Changes to a minibinder against the glutathione-dependent formaldehyde-activating enzyme

The target was the glutathione-dependent formaldehyde-activating enzyme, GFA.

Target sequence: MKTIHKGACLCGEIRFTVATPLGAGDVCHCVQCRKWTGHQFANTEVPRAALSIEGEQHLKWFHSSNKVRRGFCNHCGSSLFFDPIDTVKHQWIGIALGAFESPTHTKINLHIFTAEKGDYYEITDGAKQNDY

Starting binder sequence: GIEVEDIDEENMDYDEAQIYVRYIYRLEQSNENGEEDKEEIKKMKKKIEKIAKRLRKKLFSSQ

Modelled complex:
């Protein structure tokens, strides 16, 4: 049985598929993720081999460090991908959960870097919280 | 895979730390953790704690 999840940026110019069930999601509350998304970065990591992207010419990459590039749509600005540069060492890529079409059949079960959480919200979903 | 020696306590930034924190979490969620794997996970978590404390200090000194 094939499991395929689909998603897109806001304007639809970038579309993707993930050909595997989605694993549990996590939310990063660090300052970089908050500035990048405007709030917090809720994502799930998928195997690179399971991800196919259409409209890749509309992807722009911001190299937030020499270890990670962050992918977004050059038209609508949707934050989509958290992509480690060393693809041999890191076989997984993070995808914004909000970009997936429903149903995802997954849930957020971890929050990381909550010590950097913005002061304007609380985490109330009962999921595990790590300060770092 | 990622090895404990790959985690550079002195020079890791938030981007790289996110990678390793998620990796550790995936390992902890595995149903097939042996004793060697549990010890390896414990060592990685100690390194990440050191990195997080360092990064938090930098946060207080910059915007």
């Amino acid at each position: 049985m094939k499991t395929i999840h689909k998603g897109a940026c806001l304007c639809g110019e970038i579309r993707f598929t993930v050909a595997t069930p989605l694993g549990a999601g996590d939310v990063c509350h660090c300052v970089q993720c908050r500035k990048w998304t405007g709030h917090q970065f809720a994502n799930t990591e998928v195997p690179r081999a399971a991800l196919s992207i259409e409209g890749e010419q509309h992807l722009k990459w911001f190299h937030s460090s020499n270890k990670v590039r962050r992918g977004f749509c050059n038209h609508c600005g949707s934050s989509l991908f958290f992509d480690p540069i060393d693809t041999v060492k890191h076989q997984w890529i993070g995808i914004a959960l909000g970009a997936f079409e429903s149903p995802t059949h997954t849930k957020i079960n971890l929050h990381i870097f909550t010590a950097e959480k913005g002061d304007y919200y609380e985490i109330t979903d009962g999921a595990k919280q790590n300060d770092y | 895979g990622i090895e404990v020696e790959d985690i550079d306590e002195e020079n890791m930034d938030y981007d790289e730390a996110q990678i390793y924190v998620r990796y550790i979490y995936r390992l902890e969620q595995s149903n097939e953790n042996g004793e060697e794997d549990k010890e390896e996970i414990k060592k990685m978590k100690k390194k990440i704690e050191k990195i997080a404390k360092r990064l938090r200090k930098k946060l207080f000194s910059s915007q």

All structures and effects on binding described here were predicted by computation rather than measured.

The first design changed I to W at position 19, in the binder's first helix. The isoleucine had rested against a largely nonpolar patch formed by V68, F82, P84 and H90 of the target. The modelled interaction was about as strong as before, so the starting binder remained the parent sequence. The tryptophan kept P84 and H90 and made a hydrogen bond to the backbone of target W92, but left V68 and F82. The new bond may have offset the lost packing.

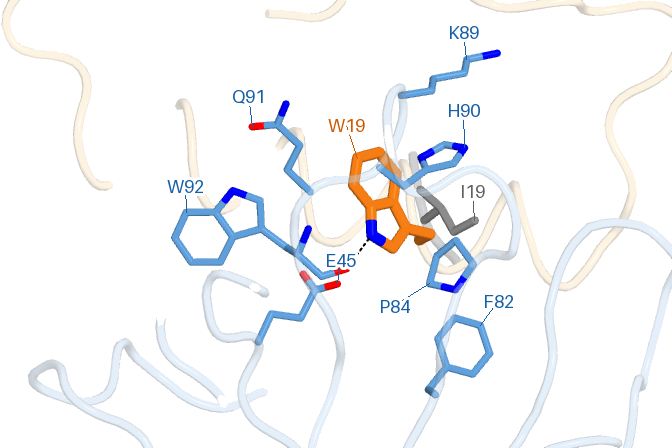
I to W at position 19, near target F82, P84, H90 and W92, with the old side chain gray, the new one orange and target residues blue. The close-ups each come from a single predicted structure, whose polar contacts are dashed; the text counts only contacts that most of the models share.

The second design changed D to H at position 15, also in the first helix. The aspartate had hydrogen-bonded to target S64 and S65, touched V68 and formed a salt bridge with R70. The change was expected neither to help nor to hurt, and was dropped. Histidine lost the salt bridge but stayed against both serines and V68, bonding to Q32 and the backbone of S64. One set of polar contacts apparently replaced another.

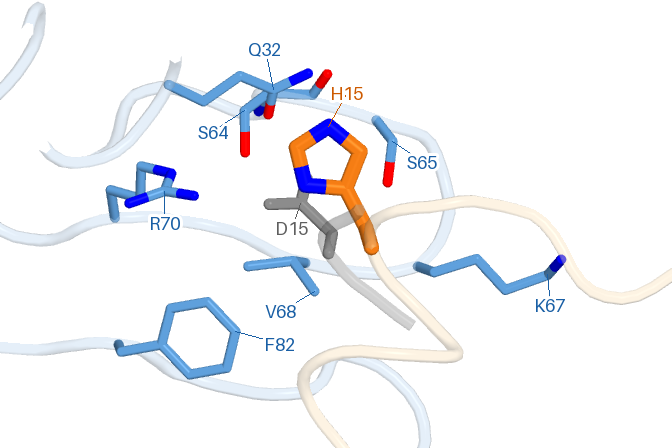
D to H at position 15, with target Q32, S64, S65 and R70.

The third design combined Y to M at position 25, in the first helix, with L to D at position 59, in the second. The tyrosine had touched target L110 and hydrogen-bonded to N109, while the leucine lay against V31. The pair ranked level with the parent sequence and was not kept. Methionine retained L110 and reached N130, whereas the aspartate left V31 and sat near the like charge of target E116. Either both effects were small or they cancelled.

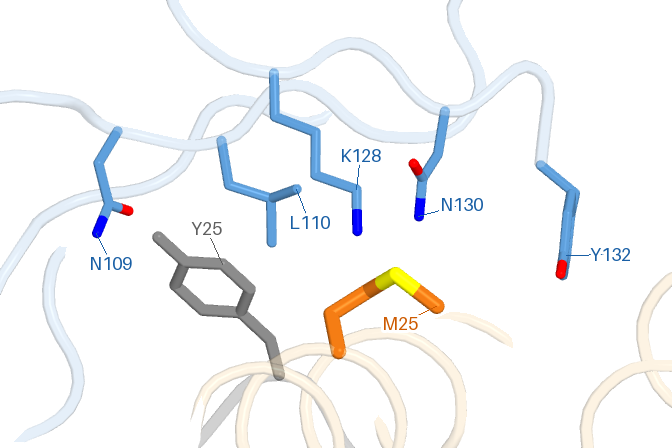
Y to M at position 25, with target N109, L110 and N130.

The fourth design changed E to K at position 49, where the binder's second helix met Y132, the target's last residue. Predicted binding was essentially unchanged, and the glutamate stayed. Lysine touched the same tyrosine, which suggested that the sign of the charge mattered little here.

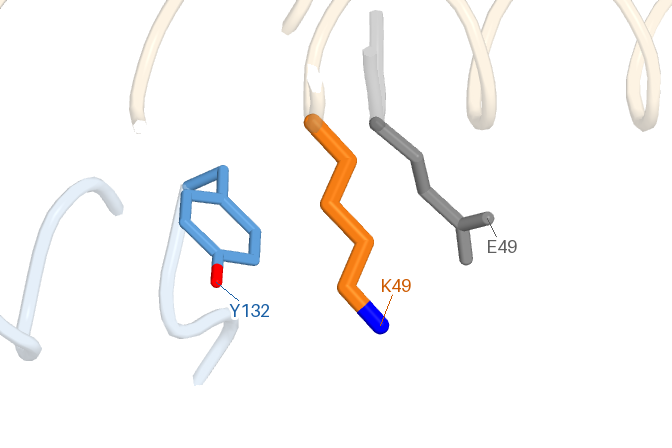
E to K at position 49, beside target Y132.

The fifth design changed I to Q at position 19, replacing the side chain that contacted target V68, F82, P84 and H90. It was expected to be a weaker binder and was discarded. Its placement on the target was too uncertain for contacts to be described. A polar amide would plausibly be a poor match for this patch, since burying it costs hydrogen bonds to water.

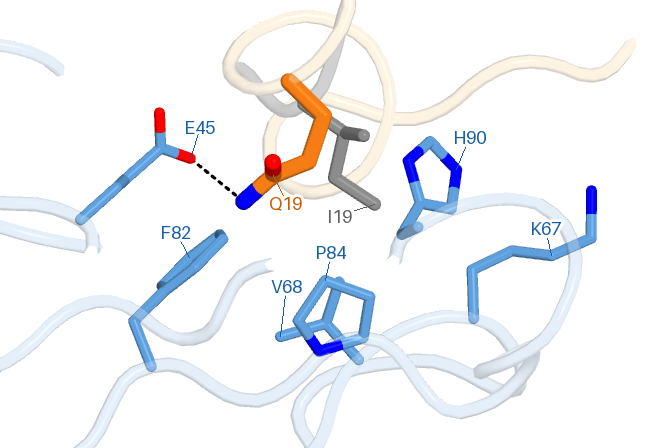
I to Q at position 19, with target V68, F82, P84 and H90.

The sixth design changed E to W at position 49, the glutamate next to target Y132. The ranking hardly moved, and the parent sequence was retained. The large ring found no partner beyond Y132. With acidic, basic and aromatic residues all faring alike, this position appeared tolerant.

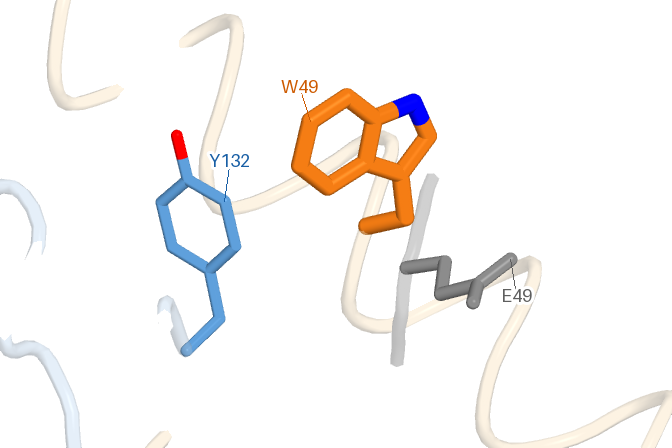
E to W at position 49, beside target Y132.

The seventh design changed Y to M at position 14, near the start of the first helix. The tyrosine had contacted target C30, Q32, F113 and E116, with a hydrogen bond to the last of these. The modelled interaction got stronger, and this design became the parent sequence. Methionine touched C30 and F113 and gave up the hydrogen bond. A flexible, nonpolar side chain may have fitted against the cysteine and phenylalanine more comfortably than a rigid ring did.

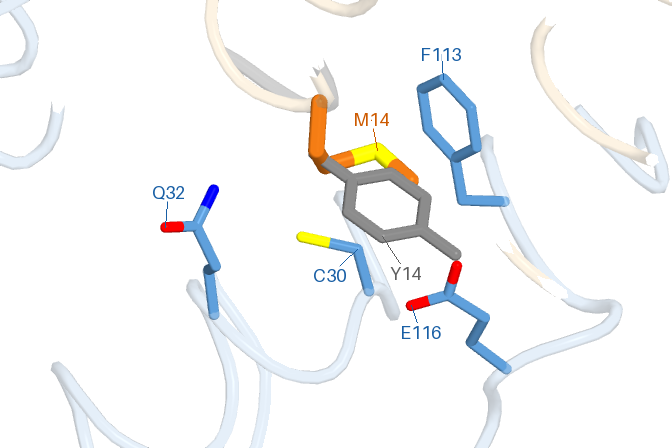
Y to M at position 14, with target C30, Q32, F113 and E116.

The eighth design changed V to S at position 21, in the first helix, where valine had lain against target I112, F113 and Y132. It ranked about the same as the parent sequence and was set aside. Serine kept I112 and hydrogen-bonded to the backbone of Y132, perhaps making up for the nonpolar contact it had lost.

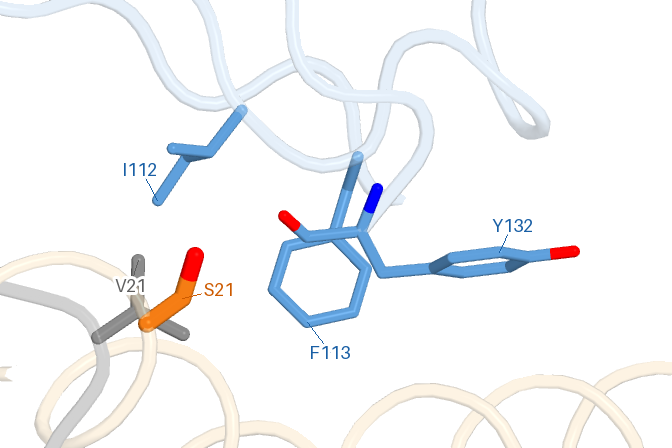
V to S at position 21, with target I112, F113 and Y132.

The ninth design changed I to M at position 48, a second-helix residue in contact with target Y132. This was expected to be a much stronger binder, and it became the parent sequence, carrying both M14 and M48. The methionine still touched only Y132, but other contacts rearranged. Binder Y25 now lay against Y132 and bonded to its backbone. Binder R26 exchanged its contacts with target E45 and W92 for a hydrogen bond to the backbone of A24, and binder K45 no longer sat near the like charge of target K128. The unbranched methionine may have let the target's terminal residue settle more snugly against both helices.

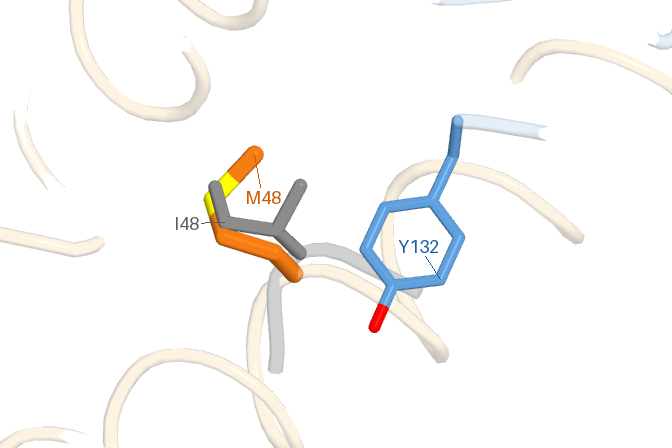
I to M at position 48, beside target Y132.

The tenth design combined R to E at position 22, in the first helix, with E to P at position 49. The arginine had formed a salt bridge with target D26 and touched E45 and I112, while the glutamate touched Y132. The modelled interaction got much weaker, and both changes were rejected. The new E22 reached target W92 but lay near the negative charges of D26 and E45. Proline still touched Y132, although binder Y25 no longer packed there. Charge repulsion was a likely cause, but proline can also distort a helix, and the two effects could not be separated.

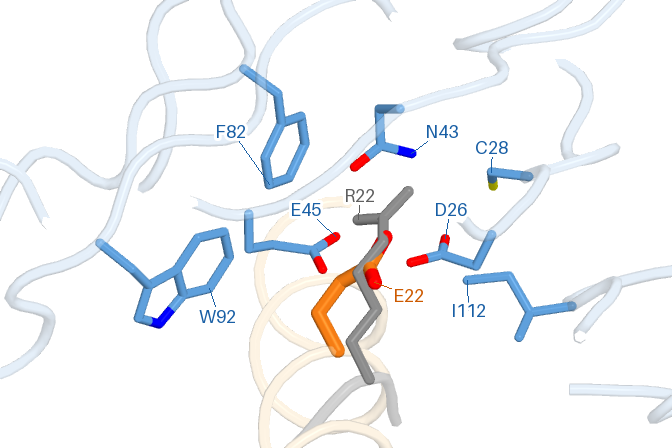
R to E at position 22, with target D26, E45 and W92.

The eleventh design paired D to E at position 6, in the binder's opening loop, with R to K at position 56, in the second helix. The aspartate had touched target K89 and the arginine A115. Together the changes were expected to hurt, so neither was kept. E6 gained a salt bridge with K89, and K56 stayed on A115. However, binder Y25 moved toward target N109, losing I112, N130 and its bond to the Y132 backbone. That loss may have outweighed the salt bridge, though it could not be assigned to either change.

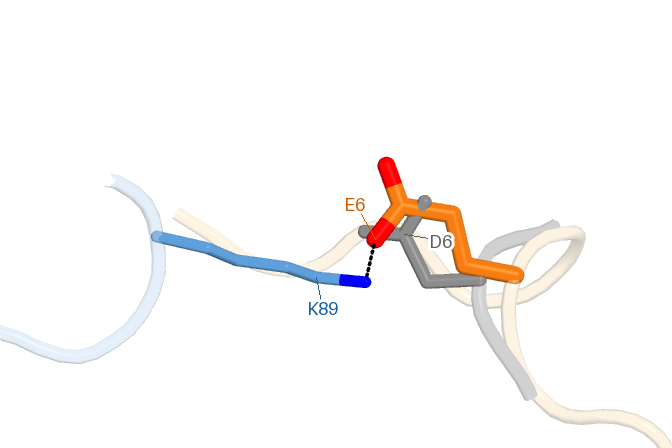
D to E at position 6, beside target K89.

The twelfth design changed I to W at position 19, now in the parent sequence containing M14 and M48. The isoleucine still contacted target V68, F82, P84 and H90. This time the design ranked far worse, and it was discarded. Tryptophan again left V68 and F82, but made no compensating bond to W92. Binder Q18 also lost target F113, and Y25 lost I112. The bulky ring probably disturbed the seating of the helix, and a change tolerated in one sequence had proved costly in a close relative.

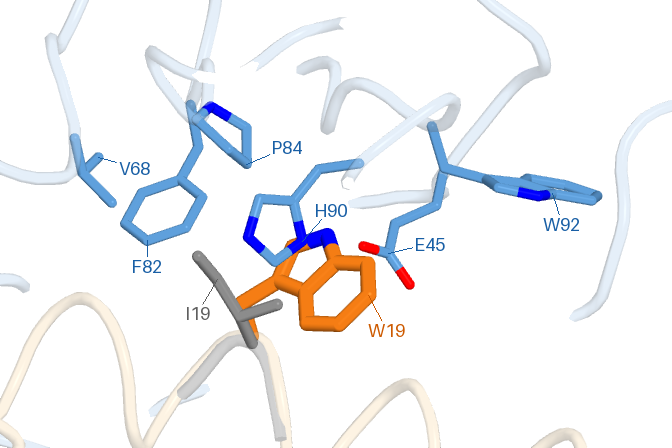
I to W at position 19, with target V68, F82, P84, H90 and W92.

The thirteenth design combined R to K at position 22 with E to R at position 49. The arginine had formed a salt bridge with target D26 and touched E45 and I112, and the glutamate lay against Y132. The pair was expected to help and was carried into the parent sequence. K22 formed salt bridges with both D26 and E45, hydrogen-bonded to N43 and lay along F82 and W92. Binder I19 also gained contact with W92, while R49 simply touched Y132. The compact charged tip of lysine seemed well suited to the acidic site, but without a design separating the changes, the gain belonged to the pair.

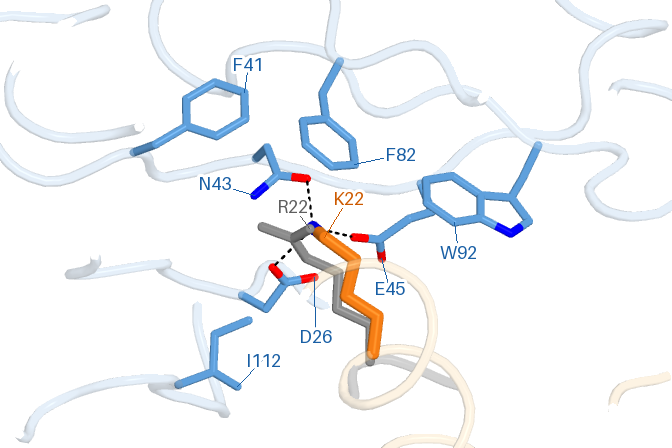
R to K at position 22, with target D26, N43, E45, F82 and W92.

The fourteenth design joined D to E at position 13, just before the first helix, with V to E at position 21. The aspartate had hydrogen-bonded to target S65, and the valine had touched I112, F113 and Y132. The result was expected to be a far weaker binder and was dropped. The binder shifted on the target, leaving E13 without a consistent partner and separating binder M48 from Y132. E21 kept I112 and bonded to N130. Since serine had been tolerated at position 21, the length or charge of glutamate was a likelier problem than polarity alone, although the lost bond to S65 could also have been responsible.

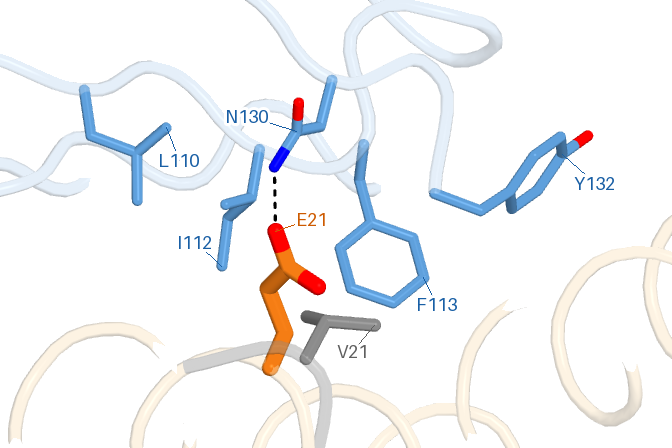
V to E at position 21, with target I112, F113, N130 and Y132.

The fifteenth design changed Q to H at position 18, in the first helix, where glutamine contacted target C28 and F82. The modelled interaction held steady, and the change was not adopted. Histidine met the same two residues, apparently filling the space about equally well.

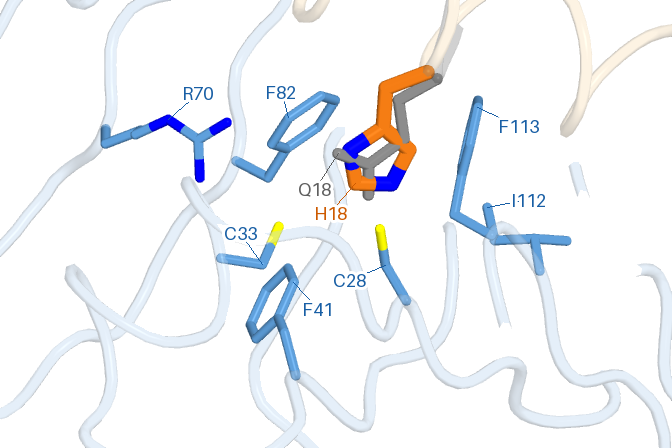
Q to H at position 18, with target C28 and F82.

The sixteenth design changed I to L at position 19, where the isoleucine now touched target V68, F82, P84, H90 and W92. It ranked worse, and the parent sequence stood. Leucine reached all five residues, so the contacts did not explain the decline. The different branching of the two side chains may have affected how closely they fitted.

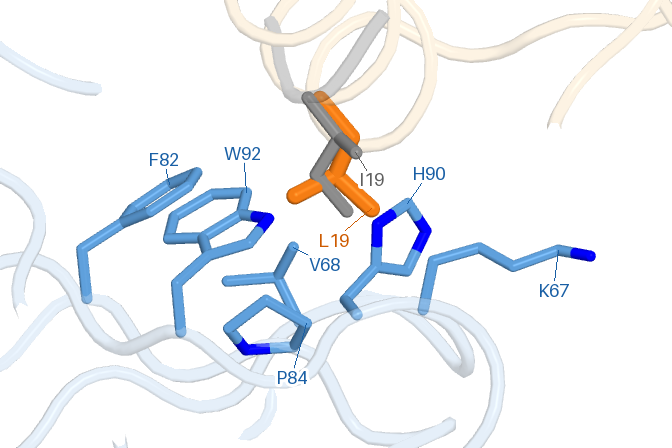
I to L at position 19, with target V68, F82, P84, H90 and W92.

The best design overall was the thirteenth, which carried Y to M at position 14, R to K at position 22, I to M at position 48 and E to R at position 49. It ranked far better than the starting binder, and its interface was predicted with confidence.

Final binder sequence: GIEVEDIDEENMDMDEAQIYVKYIYRLEQSNENGEEDKEEIKKMKKKMRKIAKRLRKKLFSSQ

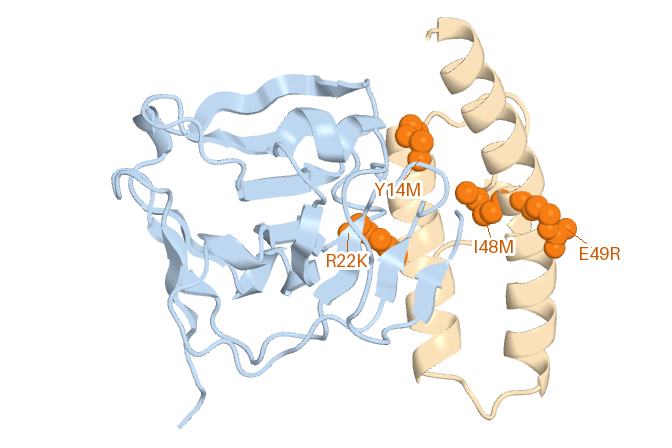
The final complex, with the target pale blue, the binder pale orange and the side chains that differ from the start shown as orange spheres.

Taken together, the predictions favored a binder whose first helix carried most of the interface. They favored methionine at position 14 against target C30 and F113, isoleucine at position 19 in the patch around V68, F82 and P84, and a positive side chain at position 22 facing D26 and E45, with lysine in the best design. They also favored enclosing target Y132 with methionine at position 48 and tyrosine at position 25. Binder D15 supplied polar contacts to target S64, S65 and R70, although histidine was tolerated there, as it was at position 18. Position 21 accepted a small residue, valine or serine, and position 49 accepted varied side chains.

The predictions argued against replacing I19, whether with a polar residue, a bulky ring or even leucine. With less certainty, because these changes came in pairs, they disfavored glutamate at positions 13, 21 and 22, proline at position 49, and E6 together with K56. An added salt bridge or hydrogen bond did not ensure stronger predicted binding when the contacts around target Y132 were loosened.